The binder covers a mostly helical surface of methylated-DNA--[protein]-cysteine S-methyltransferase, a DNA repair protein from Lactobacillus. The patch joins the target's C-terminal helix and tail to the end of an earlier helix and the loop that follows it. The binder is an antibody Fv, and every structure and binding outcome here comes from computation, not from experiment.

Target: MMLRGGEAGLVSAEFVAEAEGAASSNRQRDLPRPLKEATAWLEAYFEGRELQRPKLHASGTAFQIAVWDQLLQVPYGQTVTYQDLADRLHTAPRAIGGAVGRNPLALFIPCHRVVGSRGQLTGYAWGLERKQWLLDHERSALVIL

Starting design: VH: EVQLVESGGGLVQPGGSLRLSCAASGFTIRDYGIHWVRQAPGKGLEWVASIALDRGKISYADSVKGRFTISADTSKNTAYLQMNSLRAEDTAVYYCARATALGFDYWGQGTLVTVSS VL: DIQMTQSPSSLSASVGDRVTITCRASQSINYNLAWYQQKPGKAPKLLIYSASSLRSGVPSRFSGSRSGTDFTLTISSLQPEDFATYYCQQLYDLPLTFGQGTKVEIK

Folding the sequences together gives this model.
């Protein structure tokens, strides 16, 4: 995963090809505090542990930010539906899907936790296979930890 | 350095009781799952019980439910396995392990429990 | 309960041989599988997590793969220190379960 940010907070987090991501991670030992915290948070996440999120600085429209703020409240191992978010924000599920798909901060803003009304995955900016993997990971972590 | 040390094993008659301890250092047991796994002589590994303090979750294998109780004392950074109504088939080396979602990354060296007349 | 069927139960091999150990889950466990190495009188040691990811410090001759509910541990060129018993473990659901083990012995 590639992380970008500075002293003001984490700006982007994206899944990348393993070779590219590994090279980026290995070269930045003296990181700004938000990036050091983001790296530690990622390690904990994949171990199934919950740390306090680092400071986030995501840019977007007022509607996108409102959607992402709702996503931040979805607990580890739980999901919400597009309809649930649409009801909370007084809009349609299609509009929610658009904002969810524009999330700049994979994992830190947990858009993978948004599913269809019958649990269907529908979409994910980094692929449905990865979305399923992340949901299964969180479920298993809650079971065994 | 992360370390787990089991103690409390020994020889006990059927129907007896023992309490095992798992002293942890190098990490805080509240932050991880602690699991007990046993291995009968010459046999494979069998999961026994787990405690996850952060999530308030305790689980047991069916073979030990009602007889064994897992607990932890965060002030001593130590987990415990109280074993009651012991049977010959409970004879094993008992390991405690630190669990992550990825696997059991640190294990103690084990403590032998022998249940015999 | 999820059963993990491991095979073979034992094998004999020479230094330099390619060794393959198989573990089959009784239901889908996705990628939630770990491989352990255990030497006599010692605790198990985590080698591989998430079916195919090597733990830091594990030699690259070890590899893991998944095909559906079939999981494979491969040692590409067996070394003297690899003679041990190997276990798979599912981490998908409780009770957590292990394969029966595979003892790798000197031929």
């Amino acid at each position: 995963m590639m992380l970008r940010g500075g002293e003001a907070g984490l700006v982007s987090a994206e899944f990348v090809a393993e070779a590219e991501g590994a090279a980026s991670s290995n070269r930045q030992r003296d990181l700004p505090r938000p990036l050091k915290e983001a790296t530690a948070w990622l390690e904990a996440y994949f171990e199934g542990r919950e740390l306090q999120r680092p400071k986030l600085h995501a840019s977007g429209t007022a509607f996108q930010i409102a959607v992402w703020d709702q996503l931040l409240q979805v607990p580890y191992g739980q999901t919400v539906t597009y309809q649930d978010l649409a009801d909370r924000l007084h809009t349609a599920p299609r509009a929610i899907g658009g904002a969810v798909g524009r999330n700049p901060l994979a994992l830190f803003i947990p858009c993978h936790r948004v599913v269809g009304s019958r649990g269907q995955l529908t979409g994910y900016a980094w692929g449905l296979e990865r979305k399923q993997w992340l949901l299964d990971h969180e479920r298993s972590a809650l079971v065994i930890l | 350095e992360v370390q787990l040390v089991e103690s409390g094993g020994g020889l006990v008659q059927p129907g007896g009781s023992l309490r095992l301890s798992c002293a942890a250092s190098g990490f805080t047991i509240r932050d991880y799952g602690i699991h007990w796994v046993r291995q009968a002589p010459g046999k494979g590994l069998e999961w026994v019980a787990s405690i996850a303090l952060d999530r308030g979750k305790i689980s047991y294998a069916d073979s030990v439910k009602g007889r064994f109780t897992i607990s932890a004392d965060t002030s001593k950074n130590t987990a415990y396995l109280q074993m009651n109504s012991l049977r010959a088939e409970d004879t094993a080396v008992y390991y405690c392990a630190r669990a992550t979602a990825l696997g059991f990354d640190y294990w103690g060296q084990g403590t032998l429990v022998t249940v015999s007349s | 309960d999820i059963q993990m069927t491991q095979s073979p139960s034992s094998l004999s091999a020479s230094v330099g041989d390619r060794v393959t150990i198989t573990c089959r889950a009784s239901q889908s466990i996705n990628y939630n599988l770990a491989w352990y190495q255990q030497k006599p009188g010692k605790a198990p040691k985590l080698l591989i997590y998430s079916a195919s990811s090597l733990r830091s410090g594990v030699p690259s001759r070890f590899s893991g793969s998944r095909s559906g509910t079939d999981f494979t541990l491969t040692i590409s060129s067996l070394q003297p220190e690899d003679f041990a018993t190997y276990y798979c473990q599912q981490l998908y659901d409780l009770p957590l379960t292990f394969g029966q083990g595979t003892k790798v012995e000197i031929k």

Numbering is sequential along each chain and follows no antibody scheme. Binder residues carry VH or VL; all others belong to the target. At the outset, VH meets target F46 to E50, VL lies along W133 to S140, and the two chains share the tail, A141 to L145. Each mutant is built on the running best, initially the starting design.

Our model suggests that VH Y32→D, in CDR-H1, severely hinders recognition of the target. The tyrosine lies against R49 and hydrogen-bonds to it, whereas the mutant has no reliable bound pose. Aspartate could in principle pair with arginine, but it probably lacks the reach and broad face of the ring, and it brings negative charge near E47.

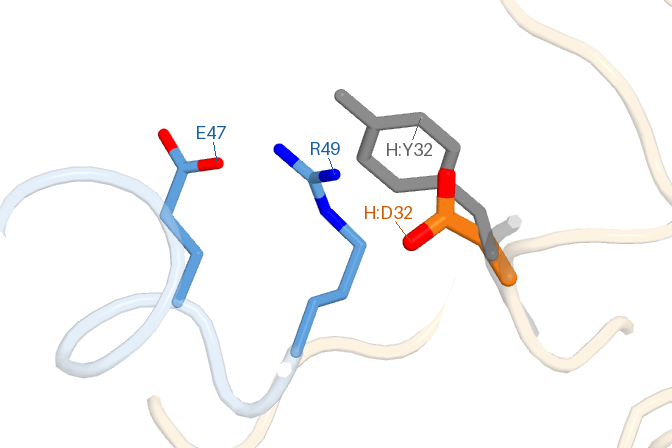
VH Y32→D beside target E47 and R49, with the old side chain in gray, the new one in orange and target residues in blue. Here and below, any dashes link polar atoms that lie close in one sampled model; the text counts only contacts that most of the models share.

VH A99→G with VH L102→D, both in CDR-H3, leaves the predicted hold on the target far looser than that of the running best. VH A99 only grazes L145, while VH L102 rests on F46 and E47. The model cannot place the mutant with confidence. Trading a nonpolar contact for an acid beside a glutamate is a plausible cause, though glycine may also loosen the loop.

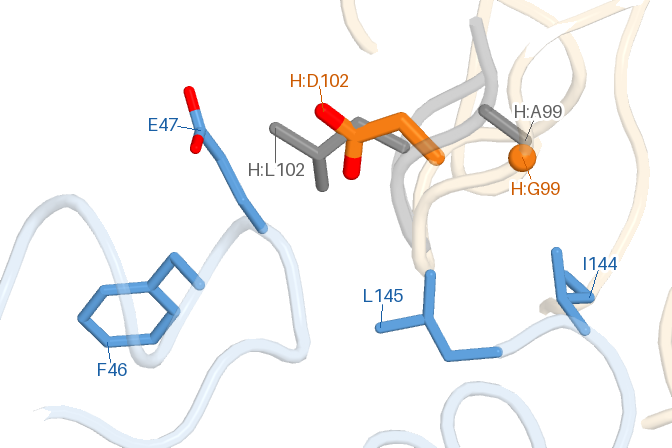
VH L102→D and VH A99→G with target F46, E47, I144 and L145.

VL L94→P, within CDR-L3, has a roughly neutral influence on predicted binding. Leucine skims V143 and I144, and proline settles against V143. Elsewhere, VH H35 gains packing on I144 and VH R55 on Y76, but VH K57 loses its hydrogen bonds to the backbone of L142 and V143, and VL L96 leaves I144. Gains and losses appear to cancel, and the starting design remains the running best.

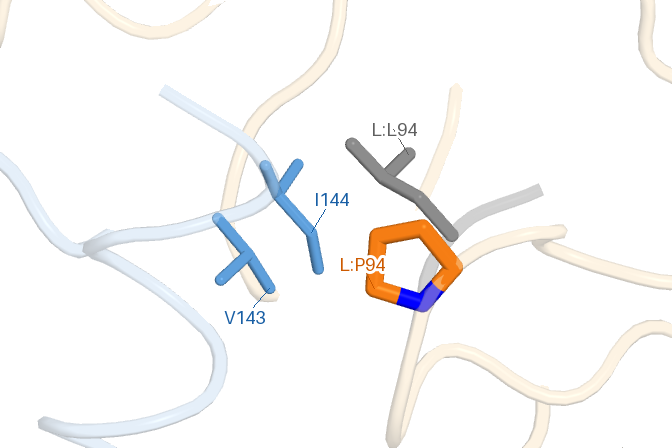
VL L94→P with target V143 and I144.

For the VH A101→G and VL D93→E variant, the computed strength of binding shrinks sharply. VH A101, in CDR-H3, makes a backbone-to-backbone hydrogen bond with E47 and sits against A141; VL D93, in CDR-L3, hardly reaches R139 and V143. No trustworthy pose emerges. Glycine could still make that hydrogen bond, but it removes the methyl group and adds flexibility. That is the likelier explanation, although neither swap is tested alone.

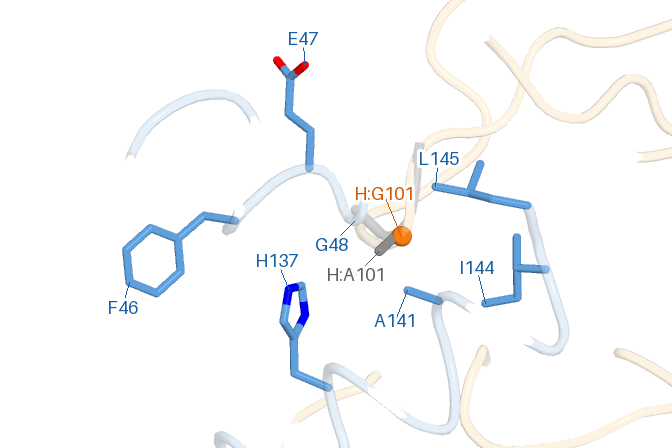
VH A101→G amid target F46, E47, G48, H137, A141, I144 and L145.

With the running best as the baseline, VL Y31→F plus VL L96→V keeps predicted affinity about level. In CDR-L1, phenylalanine lies on W133 as tyrosine does, suggesting that the hydroxyl is dispensable. In CDR-L3, the smaller valine still reaches I144, and VL L94 now joins it there. Neither swap is kept.

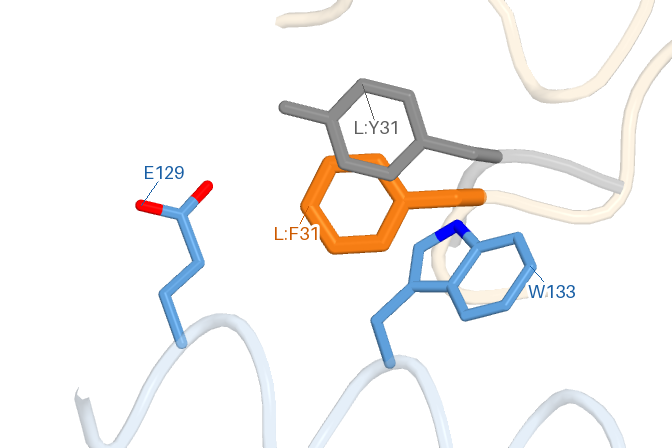
VL Y31→F near target E129 and W133.

Our model suggests that VL N30→I with VL L91→K has little effect on recognition. In CDR-L1, isoleucine stays against D136 but cannot make the asparagine's hydrogen bond. In CDR-L3, lysine preserves the contact with I144, presumably through the hydrocarbon part of its side chain. VH H35 and VH A99 gain packing on I144, and VH A101 on E47, while VL L96 loses I144 and VH R55 loses its hydrogen bond to A141. The running best is unchanged.

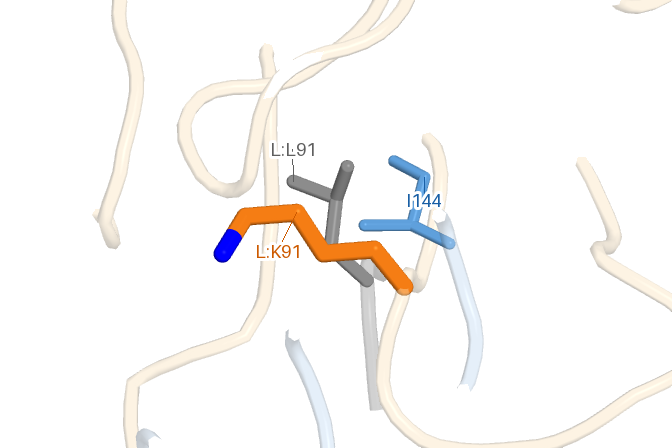
VL L91→K next to target I144.

VL Y31→I together with VL L94→P leaves the modelled hold on the target tighter than that of the running best. Isoleucine takes over the contact with W133, and proline again moves onto V143. VL Y92 gains a backbone hydrogen bond to S140, while VH K57 again loses its bonds to the tail. Since proline alone makes little difference, the gain seems to need the isoleucine, by itself or in partnership. A compact, branched side chain may let VL sit better against the helix. Both swaps are carried forward in the new running best.

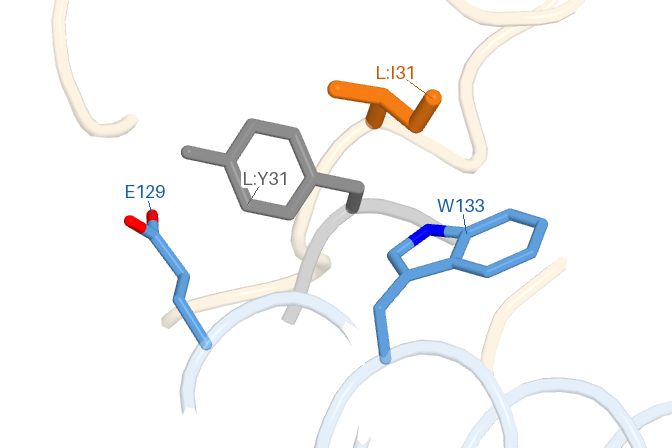
VL Y31→I near target E129 and W133.

VH Y32→K, within CDR-H1, strongly disfavors predicted binding. In the running best the tyrosine still rests on R49; with lysine, the pose becomes uncertain. Repulsion from the arginine may contribute, but aspartate fares badly too, so loss of the aromatic ring better explains both results.

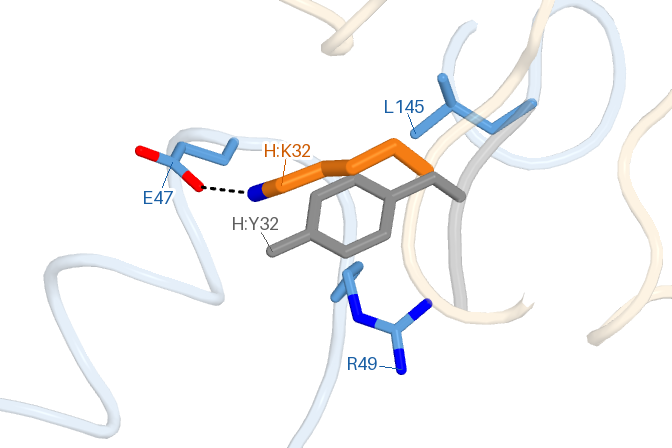
VH Y32→K with target E47, R49 and L145.

For the VH R55→M and VH A101→K variant, the expected strength of binding drops steeply. VH R55, in CDR-H2, forms a salt bridge with E50, hydrogen-bonds to the backbone of G48 and A141, and lies against Y76, L142 and L145. Methionine cannot replace those polar links. Lysine, meanwhile, adds bulk where VH A101 meets the E47 backbone. Either swap could explain why the model finds no dependable pose.

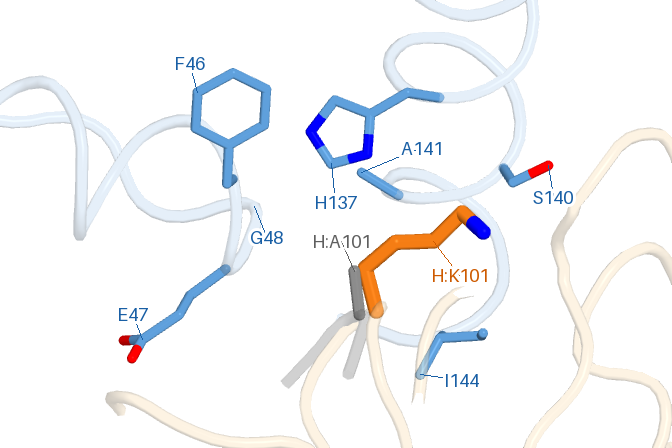
VH A101→K amid target F46, E47, G48, H137, S140, A141 and I144.

Against the running best, VH D31→M with VL D93→I greatly lowers predicted affinity. VH D31, in CDR-H1, only brushes R49 and L145, and VL D93 has no persistent contact, yet the mutant cannot be placed reliably. The contacts do not explain this. Longer-range attraction between the aspartates and the target's arginines is one possibility.

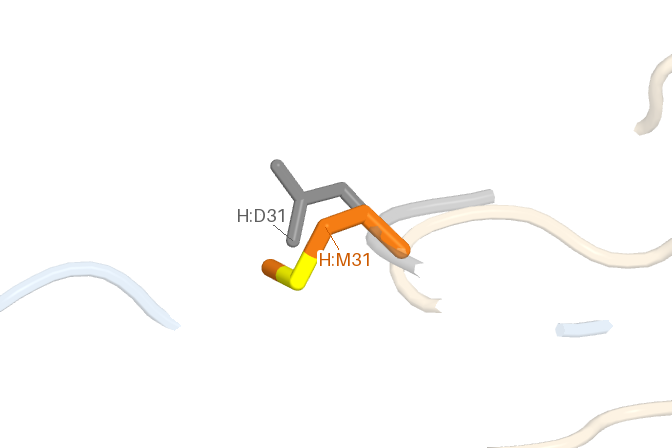
VH D31→M, with no target residue close enough to be drawn.

Our model suggests that VH T100→R with VL N30→W badly hinders recognition. VH T100, in CDR-H3, sits against E47, and VL N30 now only just reaches W133 and D136. Arginine might seem a natural partner for E47, but no convincing complex forms in the model. Both replacements are much larger, so crowding at either site could be responsible.

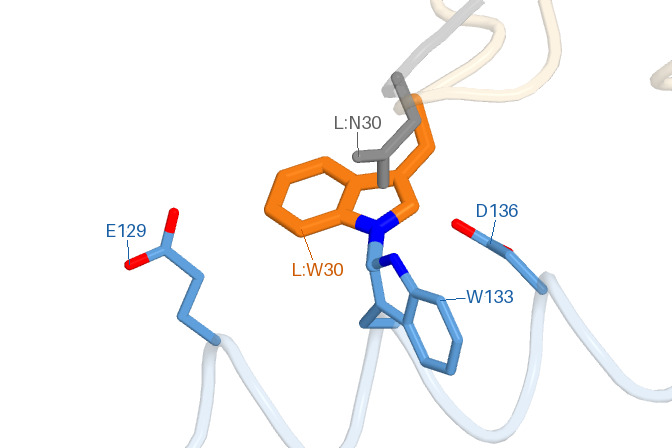
VL N30→W near target E129, W133 and D136.

VH G33→F with VH T100→M leaves the predicted hold much looser than that of the running best, with no well-defined pose. VH G33, in CDR-H1, lightly touches I144 and L145, so a phenyl ring may take space that the tail needs. Methionine also replaces the short threonine against E47, and the two effects cannot be separated.

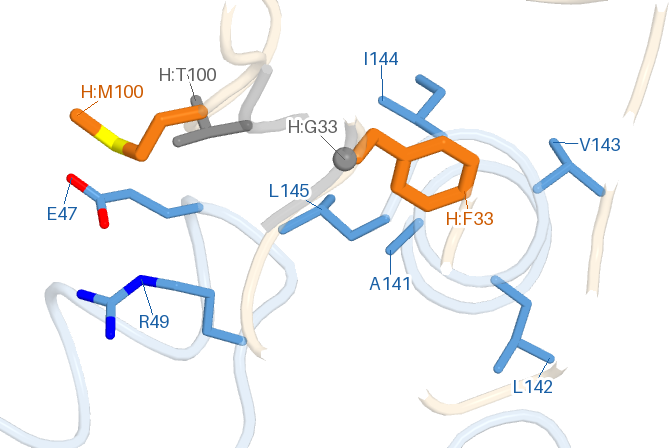
VH T100→M and VH G33→F, laid onto the earlier design's pose, with target E47, R49 and A141 to L145.

VH T100→L with VL L91→S, in the two CDR3 loops, heavily disfavors modelled binding, and the binder's position is left in doubt. Serine is small and polar, and probably cannot cover I144 as leucine and lysine do. Leucine at VH 100 removes the threonine's hydroxyl and adds bulk beside E47. Every mutant lacking this threonine fares poorly, but each carries a second swap, so its importance remains an inference.

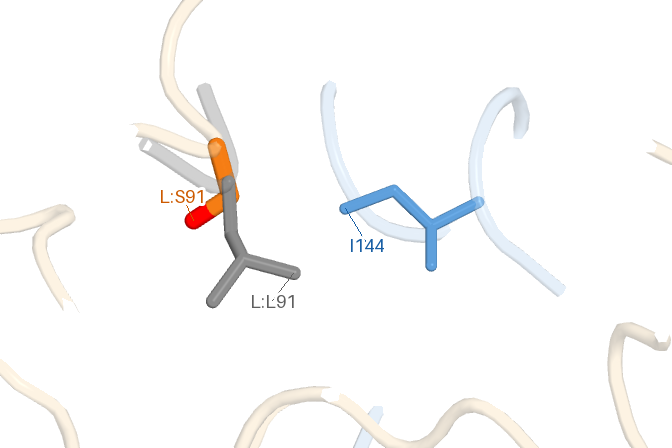
VL L91→S, laid onto the earlier design's pose, beside target I144.

For the VH D54→K variant, the predicted strength of binding grows. This CDR-H2 aspartate has no lasting contact with the target, and the lysine comes just within reach of E50. With so light a touch, the benefit is probably electrostatic: a positive charge replaces a negative one near the glutamate that VH R55 already engages. The swap is kept.

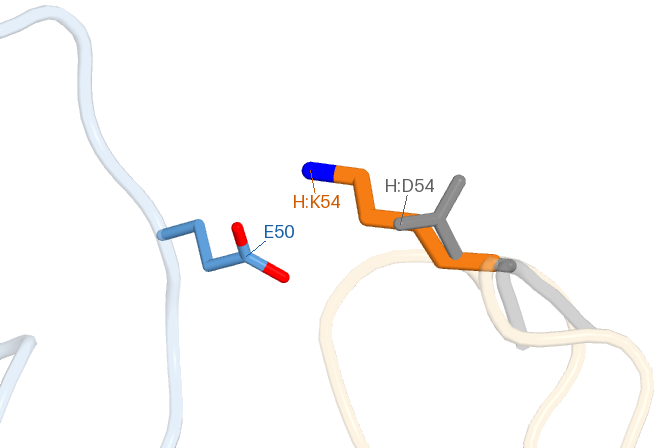
VH D54→K near target E50.

The best design overall carries VH D54→K, VL Y31→I and VL L94→P. Its predicted binding is far better than that of the starting design, and its interface is modelled with confidence. In this complex, VL D93 forms a salt bridge with R139, VL Y92 hydrogen-bonds to D136 and S140, and VL N32 hydrogen-bonds to W133.

Final design: VH: EVQLVESGGGLVQPGGSLRLSCAASGFTIRDYGIHWVRQAPGKGLEWVASIALKRGKISYADSVKGRFTISADTSKNTAYLQMNSLRAEDTAVYYCARATALGFDYWGQGTLVTVSS VL: DIQMTQSPSSLSASVGDRVTITCRASQSININLAWYQQKPGKAPKLLIYSASSLRSGVPSRFSGSRSGTDFTLTISSLQPEDFATYYCQQLYDPPLTFGQGTKVEIK

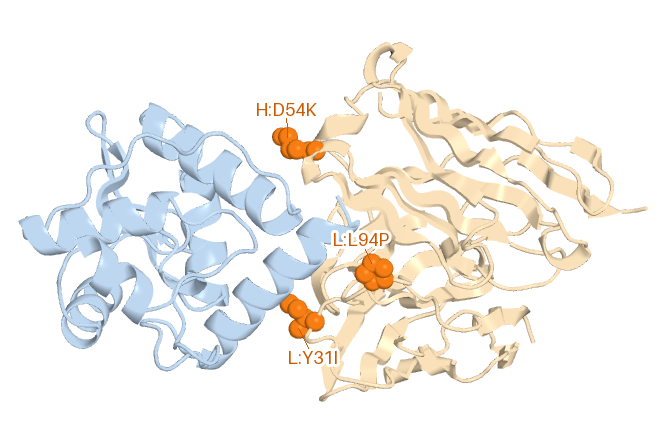
The whole final complex, with the target in pale blue, the binder in pale orange and side chains that differ from the start as orange spheres.

Around target F46 to E50, the predictions favor an aromatic ring at VH 32 against R49, and positive charge near E50 from arginine at VH 55 and lysine at VH 54. They also favor keeping threonine, alanine and leucine at VH 100 to 102 against F46 and E47, though that evidence comes from paired swaps.

Along the C-terminal helix and tail, they favor isoleucine at VL 31 on W133, paired with proline at VL 94 on V143. Target I144 appears to want hydrocarbon cover from VL 91 and VL 96, with VH H35 bonding to its backbone.

The clearest thing to avoid is a charged residue at VH 32. Less certain risks are glycine, acid or extra bulk in CDR-H3, large rings at VH 33 or VL 30, a small polar residue at VL 91, and replacing the aspartates at VH 31 and VL 93.